User: Which surface does this 77-residue minibinder cover on the SSB domain of Helicobacter pylori single-stranded DNA-binding protein?

Target: MFNKVIMVGRLTRNVELKYLPSGSAAATIGLATSRRFKKQDGTLGEEVCFIDARLFGRTAEIANQYLSKGSSVLIEGRLTYESWMDQTGKKNSRHTITADSLQFMD

Starting binder: GKVLQNVLIQADFDNKKEGKRALKKFKEIIKSEKGPKMENRRLRFEAAYEVIKEEVDKADDDEPISVSKTVSVLINQ

Folding the sequences together gives this model.
Amino acid sequence: MFNKVIMVGRLTRNVELKYLPSGSAAATIGLATSRRFKKQDGTLGEEVCFIDARLFGRTAEIANQYLSKGSSVLIEGRLTYESWMDQTGKKNSRHTITADSLQFMD
Amino acid sequence: GKVLQNVLIQADFDNKKEGKRALKKFKEIIKSEKGPKMENRRLRFEAAYEVIKEEVDKADDDEPISVSKTVSVLINQ
Repeated sequence: MFNKVIMVGRLTRNVELKYLPSGSAAATIGLATSRRFKKQDGTLGEEVCFIDARLFGRTAEIANQYLSKGSSVLIEGRLTYESWMDQTGKKNSRHTITADSLQFMD
Repeated sequence: GKVLQNVLIQADFDNKKEGKRALKKFKEIIKSEKGPKMENRRLRFEAAYEVIKEEVDKADDDEPISVSKTVSVLINQ
């Protein structure tokens, strides 16, 4: 299955920046988008989708410098399945977007 | 050869003005994506533009706009 995502959304929190052992920057941004739809009773429903995006290198540093909670961004990337063991030994997983590009929408 | 790529387009705007600003940004990206190396990215952004434009054009000025749609884009590989 081919896996490309183009998303316009707003940051739910400030950028989380860190540096990898290689010295390369890595950042995580939380994104929110919504989906509006008409319910059977004629009222409007809304689903809010929250997803994290991973940024690397120069894109991560630029995001940290210019973006904050509430900023609007355009992300192009791919959906990535992440899994890990937490400190209690429990397996955890989630989907994130691994960003290929980022554009400011404000 | 050519293949179909499924593209998830997810976009959210507070109002029509924000939607139109985003459409302008998509056009700028599309115009800057010249040459065969950028053709696939341009095709994906063109598809996103059309889907988003459809929703933005029909919205009232202050109406929130949301787009959640998967489209198949014919790209070169």

Reply: It covers a sheet edge and the adjoining face. Its first strand pairs with the target strand running from K4 to V8, while its helices lie over the target's hydrophobic I6, V8 and L74 and reach the charged R10 and E76. All structures and outcomes here are computed predictions, with no assay behind them.

User: Binder R21, in the first helix, only grazes target M105. Does R21->L make a better or a worse binder?

Reply: A far worse one, by prediction. The binder no longer settles into a reliable position, so there are no new contacts to describe. Arginine's faint contact doesn't explain so large a loss.

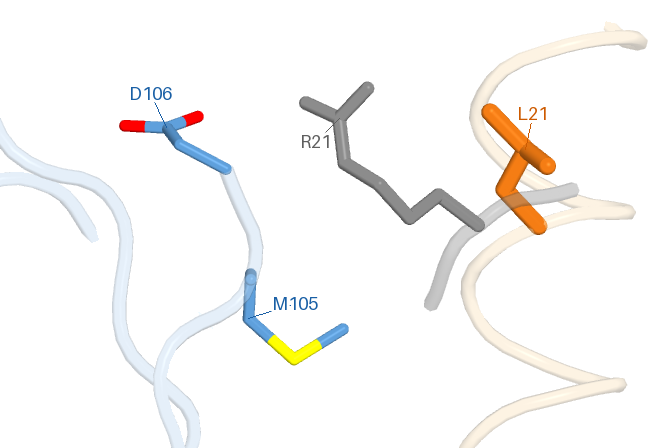
R21->L, with the old side chain in gray, the new one in orange, and target M105 and D106 in blue. In every panel, a dashed line is a polar contact in that particular model; the discussion ignores those that don't recur across predictions.

User: Neighbouring A22 also just brushes target M105. Is the A22->W design predicted to be the better binder?

Reply: No, it is predicted to be comparable. Tryptophan reaches target V8, L74 and M105, but the binder's first strand loses some contacts, which may cancel the gain. The starting design remains the baseline.

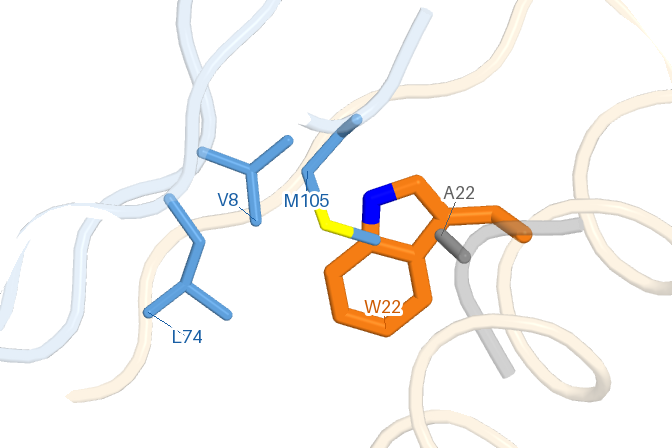
A22->W beside target V8, L74 and M105.

User: Binder Q10, in the first strand, rests against target M7 and T33 and hydrogen-bonds to T33. Is Q10->M likely to hurt the interaction?

Reply: No, it is expected to help, and this design becomes the baseline. Methionine gives up that hydrogen bond but keeps the packing and the backbone pairing with target I6 and V8. A nonpolar side chain probably suits the spot beside M7 better than an amide, which is costly to shield from water.

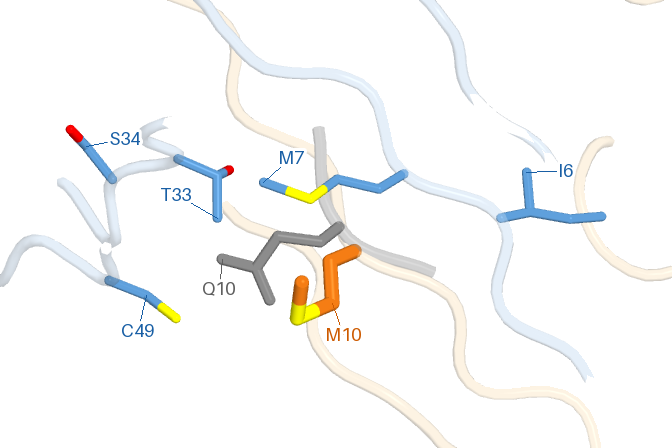
Q10->M among target I6, M7, T33, S34 and C49.

User: Binder I29, in the first helix, leans on target Q103. Is the binder better or worse with I29->Q?

Reply: Far worse in the predictions, which give no dependable bound arrangement. Isoleucine may supply nonpolar packing that seats the helix and that glutamine cannot replace.

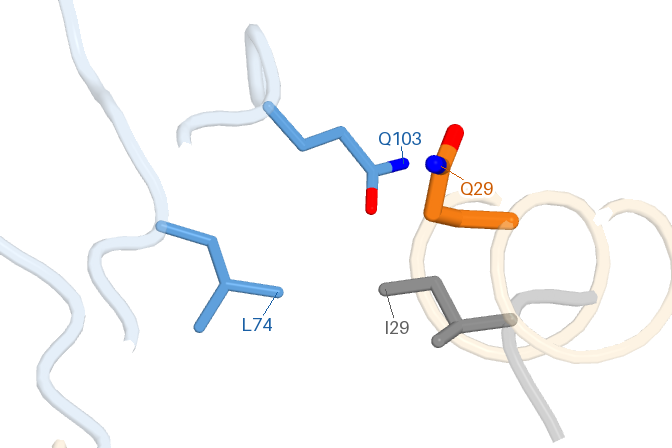
I29->Q near target L74 and Q103.

User: In the first strand, binder N6 skims target M1 through K4. Does N6->W give the better binder?

Reply: No, it is predicted to be worse. Tryptophan lies against target N3, and its backbone bonds to K4, but binder F45 and P64 lose their packing with target I6 and R36, respectively. Accommodating the large ring may shift the binder.

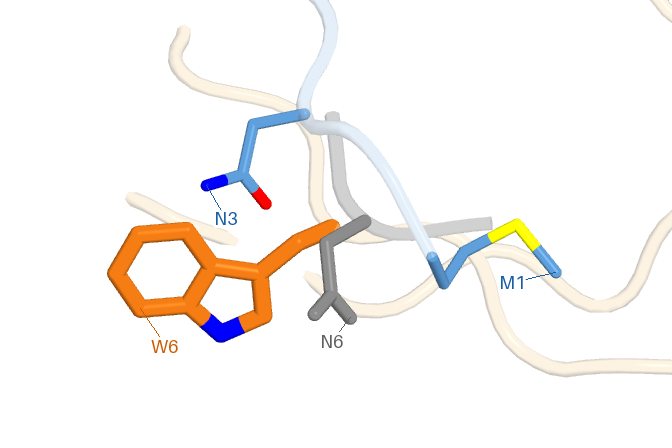
N6->W with target M1 and N3.

User: The baseline's M10 contacts target M7 and T33. Would M10->L harm the interaction?

Reply: No, predicted binding stays about the same, and M10 is retained. Leucine preserves the backbone pairing and the M7 contact without reaching T33, suggesting that either sizeable hydrophobic residue serves here.

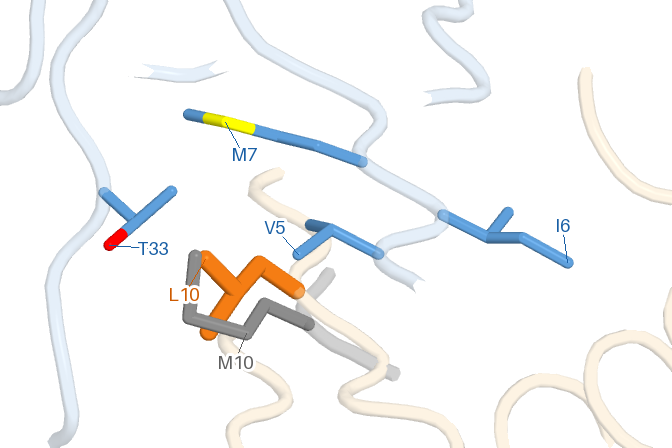
M10->L alongside target V5, I6, M7 and T33.

User: Binder D12, in the first strand, touches target T33, hydrogen-bonds to S34 and forms a salt bridge with R36. Binder E28, in the first helix, has no lasting target contact. Is D12->S/E28->K better or worse?

Reply: Slightly better, as modelled, and both changes enter the baseline. Serine loses the salt bridge but hydrogen-bonds to target T33 and the S34 backbone, as suits a small hydroxyl beside polar groups. Binder K28 finds no steady partner. Because the changes come together, neither can take the credit.

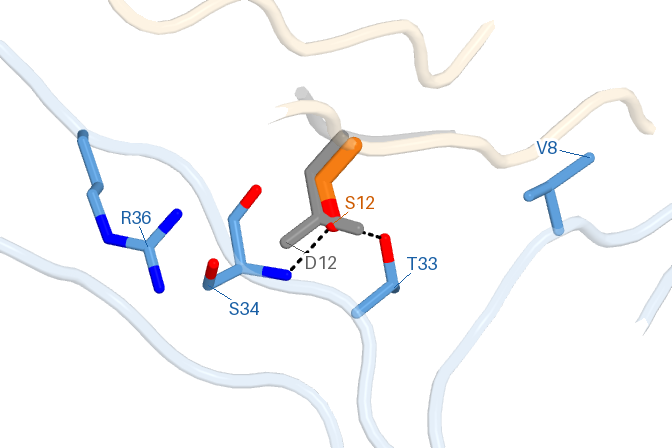
D12->S near target V8, T33, S34 and R36.

User: Binder S12 now bonds to target T33 and S34. Is the lone reversal, S12->D, predicted to bind better?

Reply: No, the prediction is comparable, so S12 stays. Aspartate hydrogen-bonds to target S34 and pairs its backbone with V8. Either small polar residue seems acceptable, and the source of the previous slight gain remains uncertain.

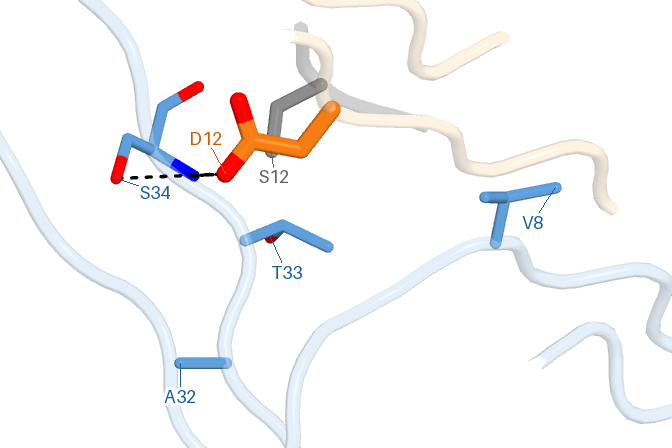
S12->D beside target V8, A32, T33 and S34.

User: The binder's own L74, in its second strand, makes no persistent contact with the target. Is L74->E likely to hurt?

Reply: No, it is predicted to help, and it joins the baseline. Glutamate has no steady target contact either, although binder N6 gains a backbone bond to target K4. A charge may suit an exposed position better than leucine, but direct contacts don't explain the gain.

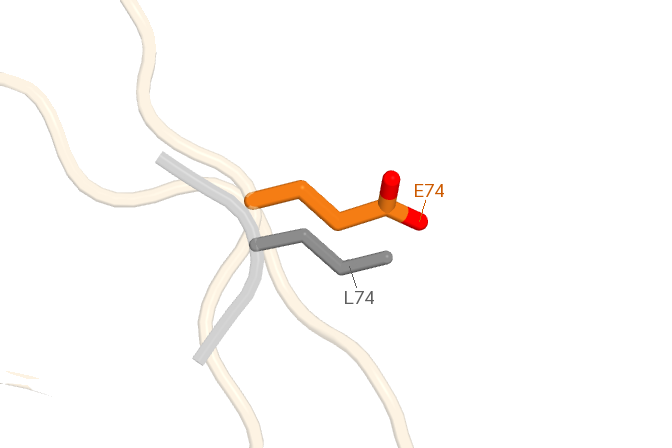
The binder's L74->E, with no target residue close enough to draw.

User: Binder S72, on that same strand, also lacks a stable target contact. Does S72->P improve or worsen the binder?

Reply: Neither; computed binding is comparable, and the baseline stands. Proline stays off the interface too. Elsewhere, binder Q5 gains a hydrogen bond to target N3 while binder N6 loses its backbone bond to target K4, so small shifts may balance out.

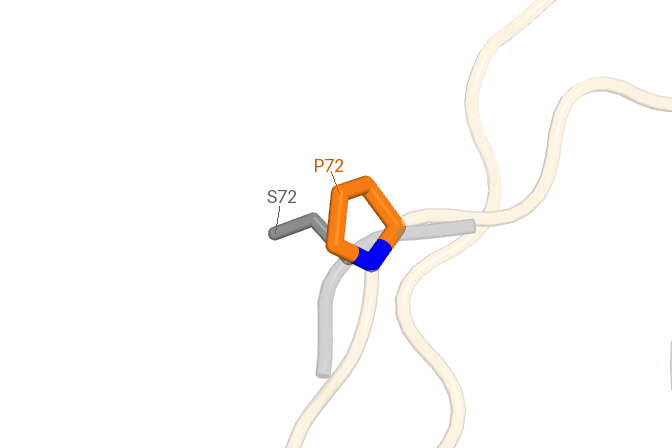
S72->P, with no target residue within drawing range.

User: Binder Q5, early in the first strand, sits against target N3 and K4. Is Q5->H the better design?

Reply: No, it is predicted to be slightly worse. Histidine contacts target M1 and F2 instead, and binder S66 loses its hydrogen bond to the target's R36 backbone. The ring may draw the strand toward the target's N-terminus at a small cost elsewhere.

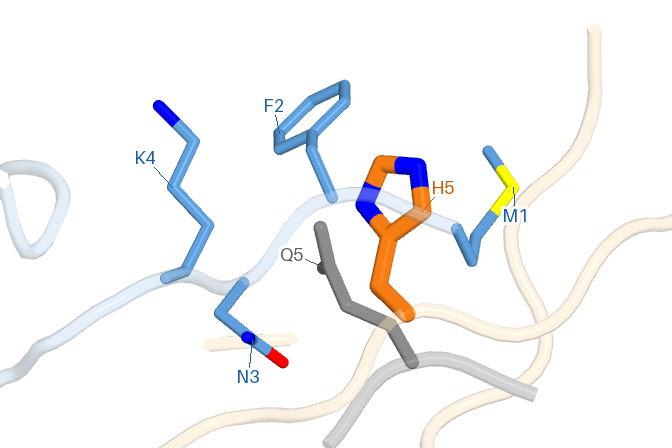
Q5->H next to target M1, F2, N3 and K4.

User: Binder M10 still nestles against target M7 and T33. Would M10->A weaken the interaction?

Reply: Yes, it is expected to. Alanine keeps the backbone pairing and touches M7, but not T33. Leucine also lacks the T33 contact without a penalty, so the likelier cause is lost hydrophobic bulk.

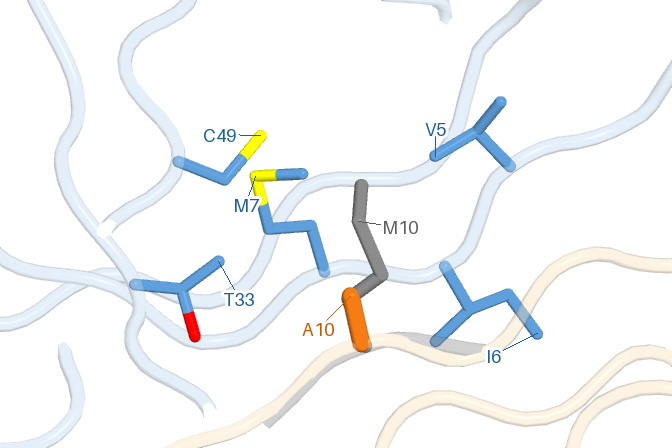
M10->A amid target V5, I6, M7, T33 and C49.

User: Binder E46, in the second helix, has no regular partner on the target. Does E46->K make a better or a worse binder?

Reply: Neither; it is modelled as comparable and isn't carried forward. Lysine doesn't engage the target steadily either, which probably explains why reversing the charge matters little.

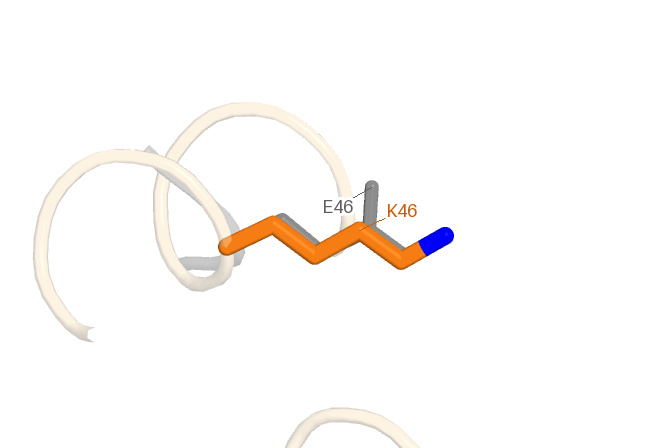
E46->K, with no target residue near enough to show.

User: Binder L8, in the first strand, contacts target F2 and V5 and pairs its backbone with K4 and I6. Is L8->Y predicted to be better?

Reply: No, it is predicted to be worse. Tyrosine keeps the pairing and F2 but loses V5, while binder F26 comes away from target I6 and V8. The larger ring probably fits poorly and disturbs the helix's seating.

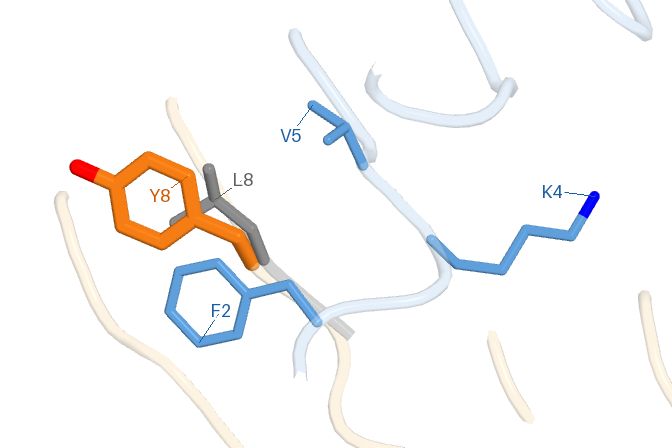
L8->Y with target F2, K4 and V5.

User: Which design comes out best overall?

Reply: The one carrying Q10->M/D12->S/E28->K/L74->E. It is predicted to bind far better than the starting design, with moderate confidence in the modelled interface.

Final binder: GKVLQNVLIMASFDNKKEGKRALKKFKKIIKSEKGPKMENRRLRFEAAYEVIKEEVDKADDDEPISVSKTVSVEINQ

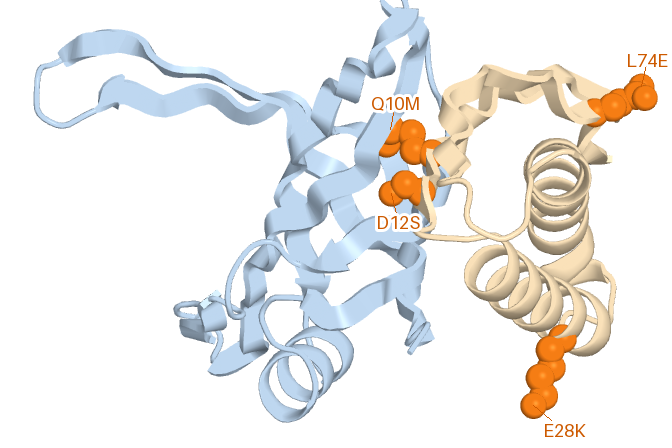
The final complex, with the target in pale blue, the binder in pale orange and the changed side chains as orange spheres.

User: What does this target want from a binder?

Reply: The predictions favor a strand that pairs with target K4 through V8, carrying leucine at binder position 8, a sizeable hydrophobic residue such as methionine or leucine at 10, and serine or aspartate at 12. In the helices, binder F26 covers target I6, V8 and L74, binder E18 forms a salt bridge with target R10, and binder R41 and R44 do so with target E76, though no change tests these directly.

They also favor keeping binder R21 and I29, and placing glutamate rather than leucine at binder position 74, off the interface. The changes to avoid are leucine at 21, glutamine at 29, alanine at 10, bulky aromatics at 6 and 8 and, more mildly, histidine at 5.